# Reading a minibinder against YvoA, swap by swap

The target is the HTH-type transcriptional repressor YvoA from Eubacteriales.

Target sequence: MIILDYQDRRPIYEQITEKFRTLIYQGALPAGSRLPSVRQLAMELSINPNTIQRAYMTLEQEGLIYPVKGKGNFVAETQQIQEKSKEDFRKEFLELVRRGINTGMTEEELMTLVQKGYEEEQR

Starting binder: SAEKEFRKLKRRVNKAIRDFKKNPIRKTRQNLFDFVFMMFLILEASNGEDPGPGSKGKKLTPDVKKRLKKLYKKAKKVLVEGSQ

Co-folded model of the target and the binder:
């Protein structure tokens, strides 16, 4: 029996959903990949099947997977995921910029931070 | 290359195994579980019979798939036995 982290205070289905989300965004599960059935994943990893089902429903609601009748669940197209991820990032970034402005940061200071972020990622 | 990516994964999984065996705590157990979870999903995705018309460059070769399955079984055995 494989045991999830029961000391994580999030519901177990959220922990599973986050693990799937991470794999999909990182490209470890590319678009068109077929996911195991609820029963198969539950049996293999010793996770309650209702938990897996709820995680799959959440991923579907988020547009990360889609069902195909008689064939199971599949990872959604990478372009659609990337576009949604960029849109979400854009909204969050603009909110941070607004908070920075309210704190007294100048445009030049904010642009310098962006440049620093690119430089640190290149290292 | 698929071989380079597999070797990198194998190194990381073996480190997760060693860390868990050395110190079986919440963090090392969770890290090992995450690798077991990821490997199972990759293997199941590779079992699809429909060849993707444009994605052949990312598919597992039979050799890499066989080696990944072996690594998965090793990591899962360690996780299950260490959780008794």
């Amino acid at each position: 029996m494989i045991i999830l982290d029961y000391q994580d205070r999030r519901p177990i289905y959220e922990q599973i959903t986050e693990k799937f989300r991470t794999l999909i965004y990182q490209g470890a599960l590319p678009a068109g990949s077929r996911l195991p059935s609820v029963r198969q994943l539950a049996m293999e990893l010793s996770i309650n099947p209702n938990t897996i089902q709820r995680a799959y429903m959440t991923l579907e609601q988020e547009g990360l997977i889609y069902p195909v009748k008689g064939k199971g669940n599949f990872v959604a197209e990478t372009q659609q995921i990337q576009e949604k991820s960029k849109e979400d990032f854009r909204k969050e970034f603009l909110e941070l910029v607004r908070r920075g402005i309210n704190t007294g940061m100048t445009e030049e200071e904010l642009m310098t931070l962006v440049q620093k972020g690119y430089e640190e990622e290149q290292r | 290359s698929a071989e380079k990516e597999f070797r990198k994964l194998k190194r990381r999984v073996n480190k997760a195994i060693r860390d868990f065996k050395k110190n079986p705590i919440r963090k090392t157990r969770q890290n090992l579980f995450d690798f077991v979870f990821m490997m199972f999903l990759i293997l199941e995705a590779s079992n699809g019979e429909d060849p993707g018309p444009g994605s052949k460059g990312k598919k597992l070769t039979p050799d890499v798939k066989k080696r990944l399955k072996k690594l998965y079984k090793k990591a899962k055995k360690v996780l299950v036995e260490g959780s008794q």

Nothing here comes from an experiment: every structure and every outcome is a prediction.

## 1. Positions 40 and 44

Problem: How does swapping the binder's F to A at position 40 and E to D at position 44 alter the interaction?

Solution: The predicted interaction is greatly diminished, so the starting design stays as the parent. There, on the binder's second helix, F40 rests against target P36, L41 and E44, while binder E44 touches target P36 and hydrogen-bonds to target Q40. The variant has no reliable pose. Alanine removes the ring and aspartate shortens the acid's reach, so either swap could be responsible.

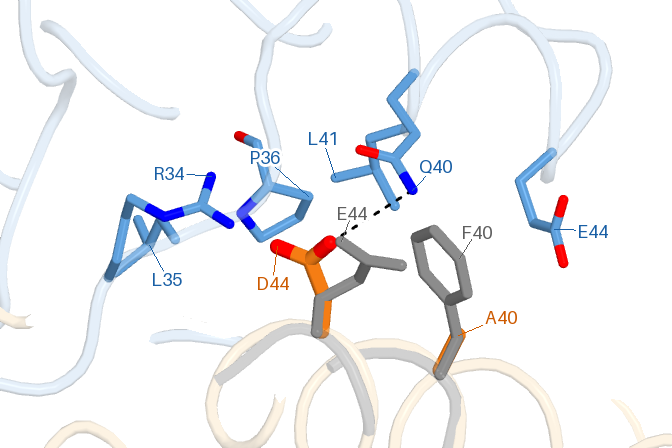
F to A at position 40 and E to D at position 44, with old side chains gray, new ones orange, and target residues, including P36, Q40, L41 and E44, blue. Dashes in these pictures mark polar contacts in a single prediction; the description keeps to bonds found in a majority of the models.

## 2. Position 55

Problem: Is S to G at position 55 better, worse or the same as the parent?

Solution: Better, as predicted binding goes, and this variant becomes the parent. Neither residue makes a lasting target contact from this loop, but binder P53 now meets target Y66. Glycine allows backbone angles that serine disfavors, which may help the loop settle.

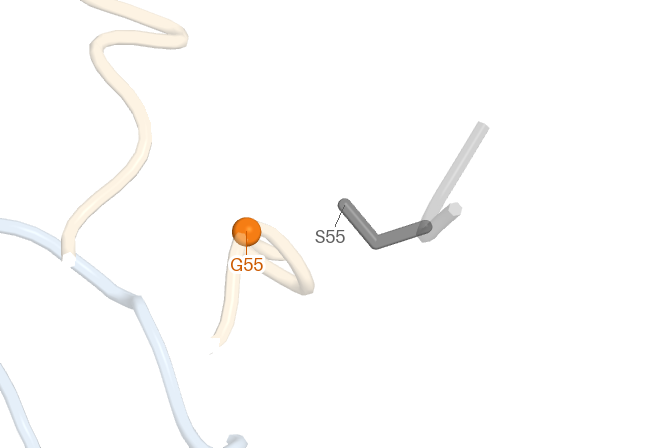
S to G at position 55, with the old binder laid onto the new pose and no target residue close enough to draw.

## 3. Position 31

Problem: Is N to R at position 31 an upgrade over the parent?

Solution: No, it's a large predicted downgrade. Binder N31, on the second helix, has no consistent partner on the target, yet with arginine the binder cannot be placed confidently. The contacts don't explain why.

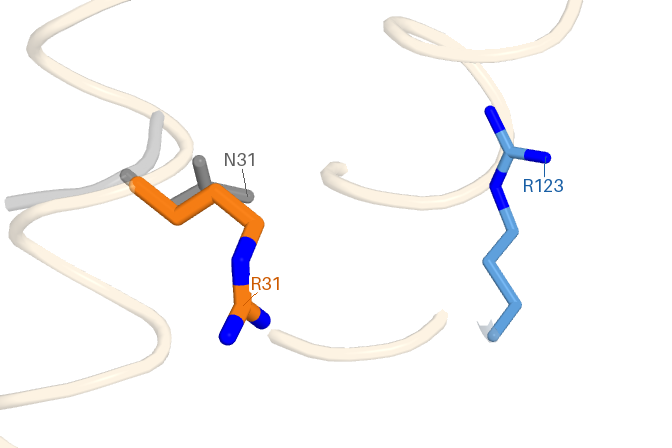
N to R at position 31, shown with target R123.

## 4. Position 72

Problem: Compared with the parent, does Y to F at position 72 improve binding?

Solution: No, predicted binding declines sharply. Binder Y72 reaches from the third helix to hydrogen-bond with target E44. Phenylalanine keeps the ring but lacks the hydroxyl, and no convincing complex emerges. So small a chemical change suggests that this hydrogen bond matters.

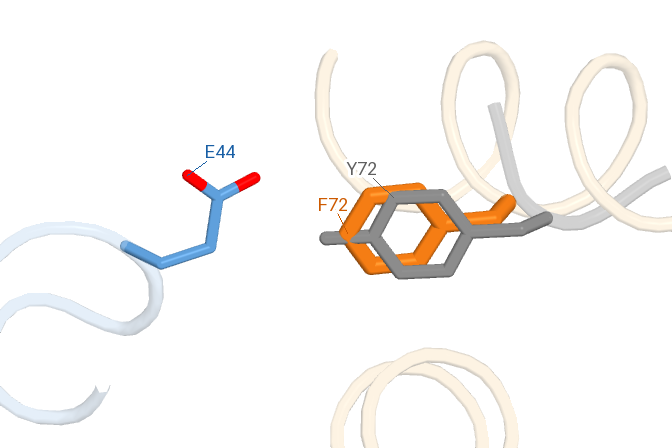
Y to F at position 72, shown with target E44.

## 5. Position 33

Problem: What's the likely effect of F to M at position 33?

Solution: A loss in predicted binding. On the second helix, binder F33 lies against target I2, I3, L4, K19 and L45. Methionine keeps I2, I3 and L4 but lets the others go. Binder F37 trades target L45 for I3, and binder R26 and Q30 stop packing against target D5. A flexible chain probably braces this patch less well than a flat ring.

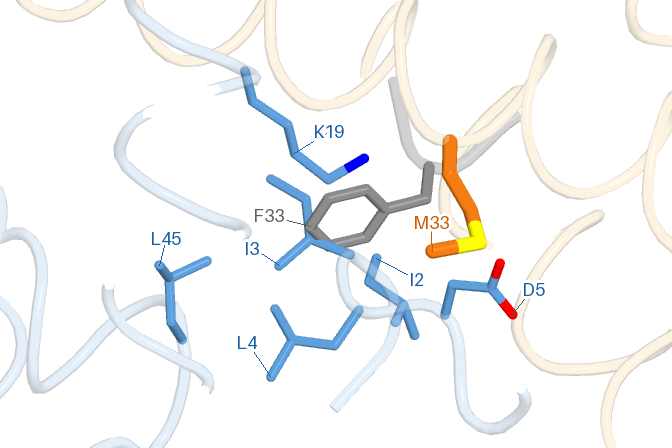
F to M at position 33, among target I2, I3, L4, D5, K19 and L45.

## 6. Position 76

Problem: How does K to F at position 76 alter the interaction?

Solution: The modelled interaction is much diminished. Binder K76, on the third helix, touches target I2 and forms a salt bridge with target E44. With phenylalanine, the binding mode becomes uncertain, plausibly because a nonpolar ring offers that acid neither a charge nor a hydrogen bond.

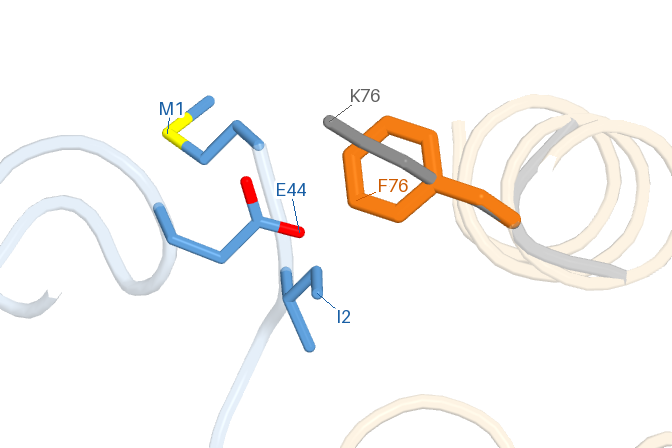
K to F at position 76, with the variant laid onto the parent's pose beside target M1, I2 and E44.

## 7. Position 35

Problem: Is F to Y at position 35 better, worse or the same as the parent?

Solution: Worse, in the prediction. Binder F35 sits on the second helix without steadily engaging the target, and the tyrosine variant yields no dependable pose. The added hydroxyl might disturb the binder's own packing, but the contacts give no answer.

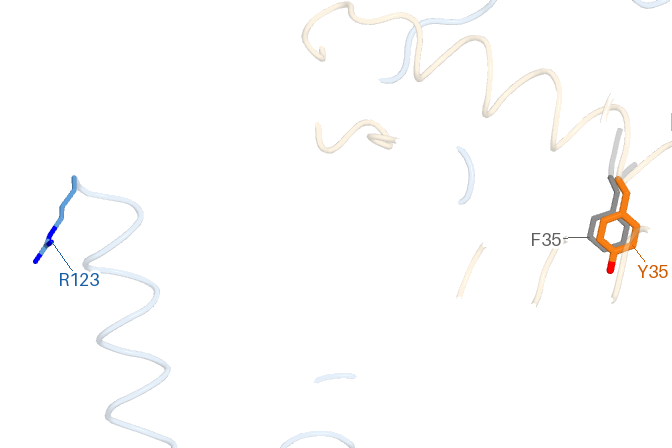
F to Y at position 35, shown with target R123.

## 8. Positions 31 and 50

Problem: Is N to K at position 31, together with D to L at position 50, an upgrade?

Solution: Yes, it's a large predicted upgrade, and both swaps enter the parent. Binder D50, in the loop, only grazes target K71 and F74, and neither new residue holds a steady contact. Instead, the pose shifts: binder F37 gains target I16, binder L41 gains target L23, and binder I42 gains target A28. Binder Q30 and P53 lose target D5 and Y66, respectively. Fuller hydrophobic packing along the second helix may explain the gain, though neither swap can be credited alone.

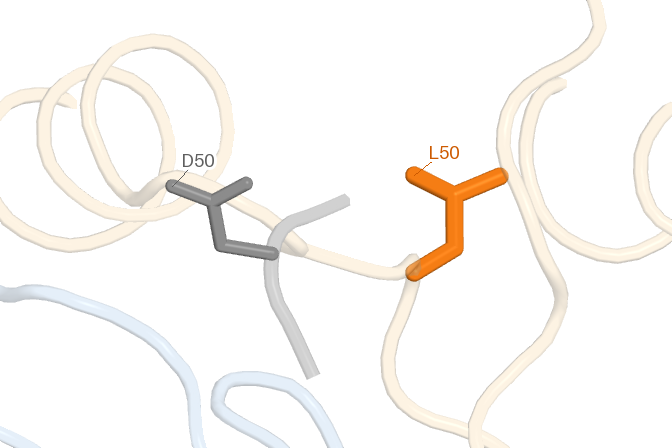
D to L at position 50, with the old binder laid onto the new pose and no target residue near enough to draw.

## 9. Position 33

Problem: In this new parent, does F to M at position 33 improve binding?

Solution: No, computed binding declines. Binder F33 now contacts target L4 and K19, whereas methionine contacts target I3 and L4, and binder F37 slips off target I16. Methionine loses target K19 in both backgrounds, hinting that the ring is better suited to lying along that lysine's hydrocarbon stem.

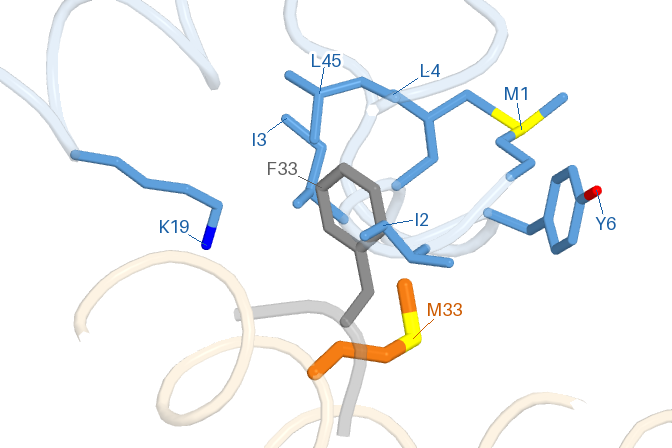
F to M at position 33, with target residues including I3, L4, K19 and L45.

## 10. Position 40

Problem: What's the likely effect of F to P at position 40?

Solution: A loss in binding is expected. Binder F40 spans target P36, L41 and E44, of which proline retains only E44. The binder's own E44 loses its hydrogen bond to target Q40 and sits near the like-charged target E44. New contacts, binder K15 with target R123 and binder L41 with target L41, apparently don't compensate. Proline covers less surface and, lacking a backbone NH, may also distort the helix.

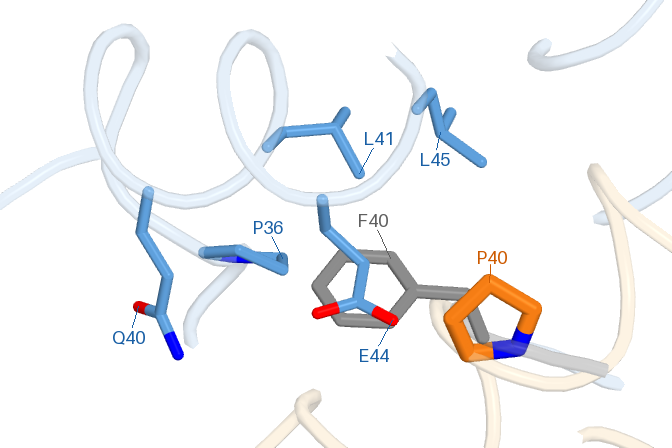
F to P at position 40, facing target P36, Q40, L41, E44 and L45.

## 11. Position 41

Problem: How does L to V at position 41 alter the interaction?

Solution: The predicted interaction is enhanced, and valine is carried forward. On the second helix, binder L41 nestles against target F20, L23 and P36. Valine keeps these and adds target L29. Binder Q30 also regains target D5, and binder G52 forms a backbone hydrogen bond with target Q26. The shorter hydrophobic side chain may let helix and loop sit more snugly.

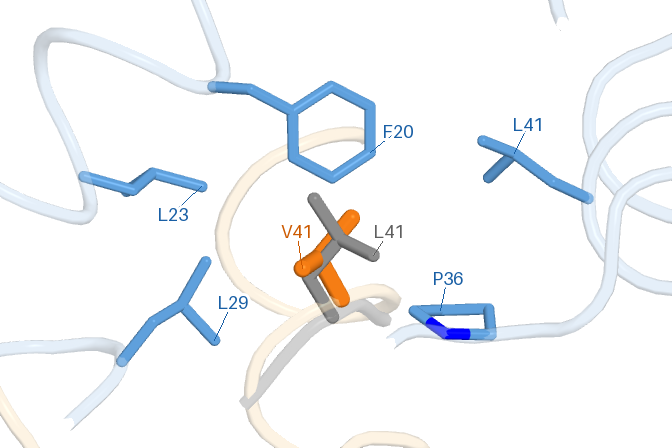
L to V at position 41, among target F20, L23, L29, P36 and L41.

## 12. Position 37

Problem: Is F to D at position 37 better, worse or the same as the parent?

Solution: Far worse, by prediction. From the second helix, binder F37 fills a largely hydrophobic patch formed by target I16, K19, F20, L23 and L45. With aspartate, no trustworthy pose remains. The swap likely costs twice, removing the ring's packing and putting a charge where it is hard to hydrate.

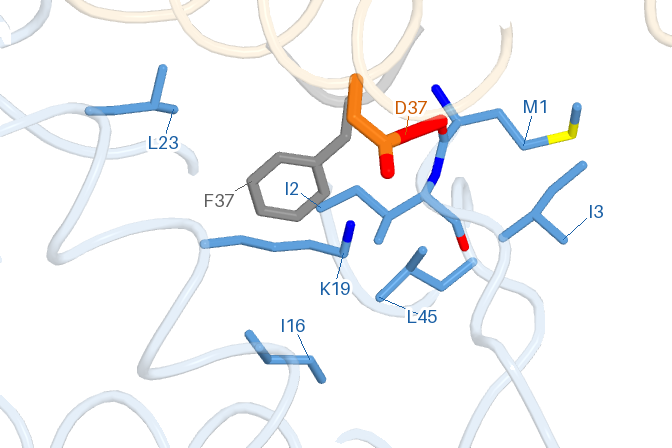
F to D at position 37, with target residues including I16, K19, L23 and L45.

## 13. Positions 40 and 49

Problem: Is F to H at position 40, together with E to Y at position 49, an upgrade?

Solution: No, it's a predicted sideways move, and the parent stays. Binder F40 touches target Q40, L41 and E44, while histidine touches target E44 and L45. In the loop, tyrosine keeps binder E49's backbone hydrogen bond to target A28 and contact with target P30, and adds packing against A28. Binder N47 gains a backbone hydrogen bond to target S33. The swaps could be individually neutral or could cancel out.

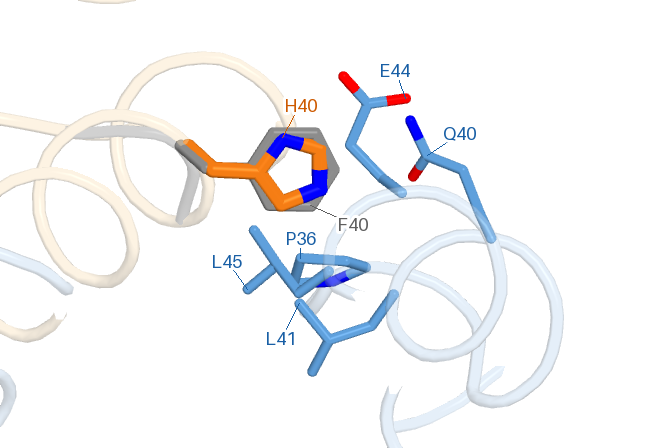
F to H at position 40 in the paired variant, beside target P36, Q40, L41, E44 and L45.

## 14. Position 26

Problem: Compared with the parent, does R to L at position 26 improve binding?

Solution: No, predicted binding is on a par, so arginine remains. Binder R26, on the second helix, leans on target D5 and Q7 and forms a salt bridge with D5. Leucine merely brushes target I3, L4 and Q7. That bridge seems dispensable, perhaps because water competes for both charges.

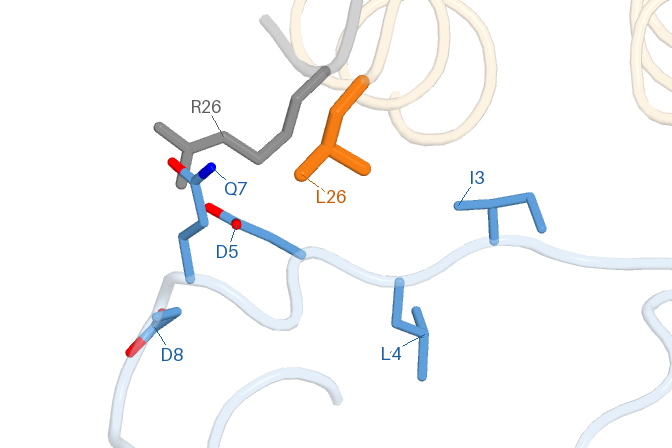
R to L at position 26, near target I3, L4, D5, Q7 and D8.

## 15. Position 40

Problem: What's the likely effect of F to H at position 40 on its own?

Solution: No real change in predicted binding, and the parent is kept. Histidine again trades target Q40 and L41 for L45 while holding target E44, and binder R26 loses its packing with target Q7. Set beside the proline variant and the pair containing alanine, this suggests that a flat ring suits the site, even a more polar one.

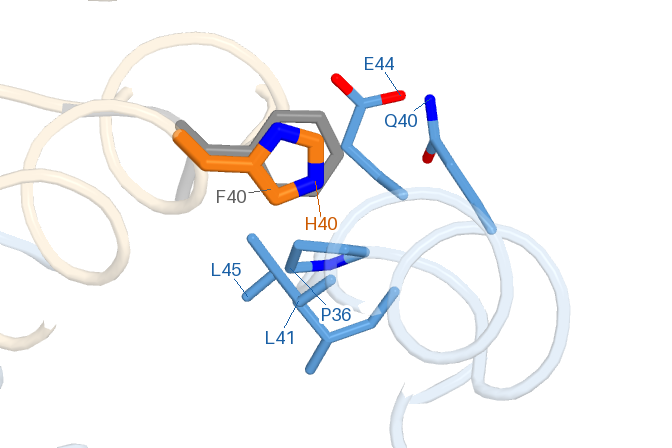
F to H at position 40, beside target P36, Q40, L41, E44 and L45.

## 16. Position 49

Problem: How does E to Q at position 49 alter the interaction?

Solution: It leaves predicted binding essentially unaltered, and the swap is not kept. Glutamine preserves the backbone hydrogen bond to target A28 and the contact with target P30, and also rests on A28. Binder R26 loses target Q7, and binder Q30 loses its packing and hydrogen bond with target D5. Position 49 probably tolerates different side chains because its hydrogen bond uses the main chain.

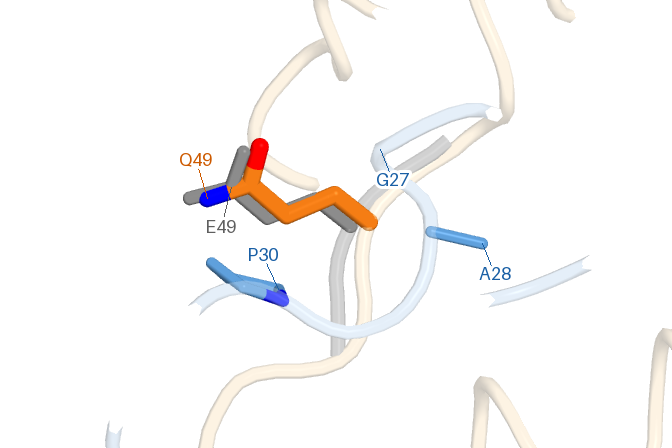
E to Q at position 49, next to target G27, A28 and P30.

## 17. Positions 46 and 76

Problem: Is S to V at position 46, together with K to H at position 76, better, worse or the same?

Solution: Worse, according to the prediction. In the loop, valine keeps binder S46's packing and backbone pairing with target R34, but lacks the hydroxyl that also bonds to R34's backbone. Binder H76 still hydrogen-bonds to the backbone of target E44, but lysine's salt bridge is gone. Each swap removes a polar interaction, so either or both may account for the loss.

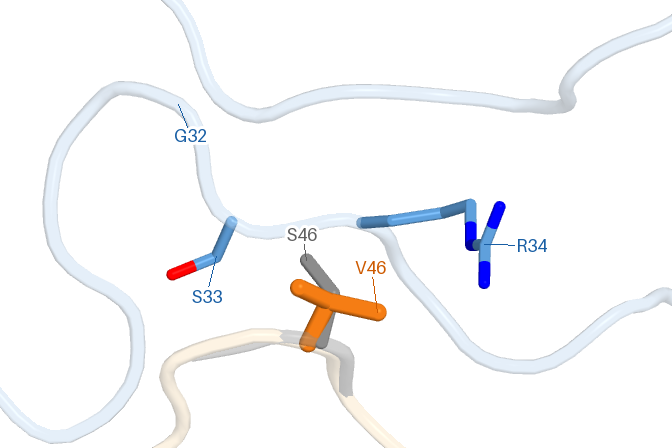
S to V at position 46, alongside target G32, S33 and R34.

## What this target wants from a binder

The best design overall is variant 11, predicted to bind far better than the start. It carries N to K at position 31, L to V at position 41, D to L at position 50 and S to G at position 55.

Final binder: SAEKEFRKLKRRVNKAIRDFKKNPIRKTRQKLFDFVFMMFVILEASNGELPGPGGKGKKLTPDVKKRLKKLYKKAKKVLVEGSQ

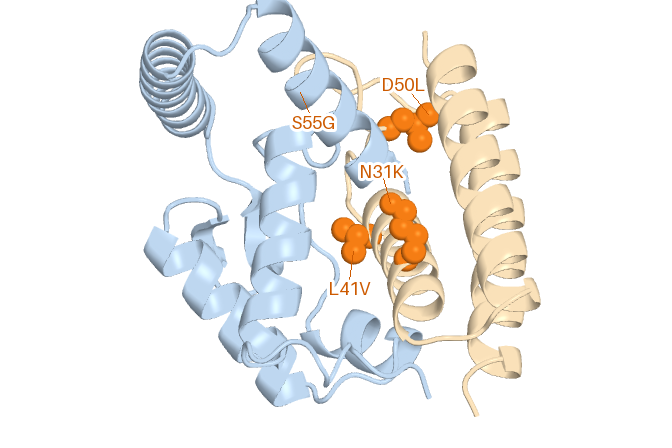
The whole final complex, with the target pale blue, the binder pale orange and side chains that differ from the start as orange spheres.

The predictions favor a hydrophobic face on the binder's second helix. At its center, F37 meets target I16, K19, F20, L23 and L45. Around it, position 33 prefers phenylalanine to methionine, position 40 accepts phenylalanine or histidine, and position 41 does better with compact valine than with leucine.

They also favor polar partners for target E44: a tyrosine hydroxyl at binder position 72 and a positive lysine at 76. Binder D34 pairs with target K19, and binder E44 with target Q40, though neither is tested alone. The binder's loop adds backbone hydrogen bonds from S46, E49 and G52 to target R34, A28 and Q26, respectively. Binder G55 and the combination of K31 and L50 appear to help indirectly, while positions 26 and 49 tolerate the swaps tried.

The predictions argue against an acid at binder position 37, proline at 40, and stripping target E44 of its partners. They also disfavor arginine at 31 and tyrosine at 35, so a position without steady target contacts is not necessarily free to change.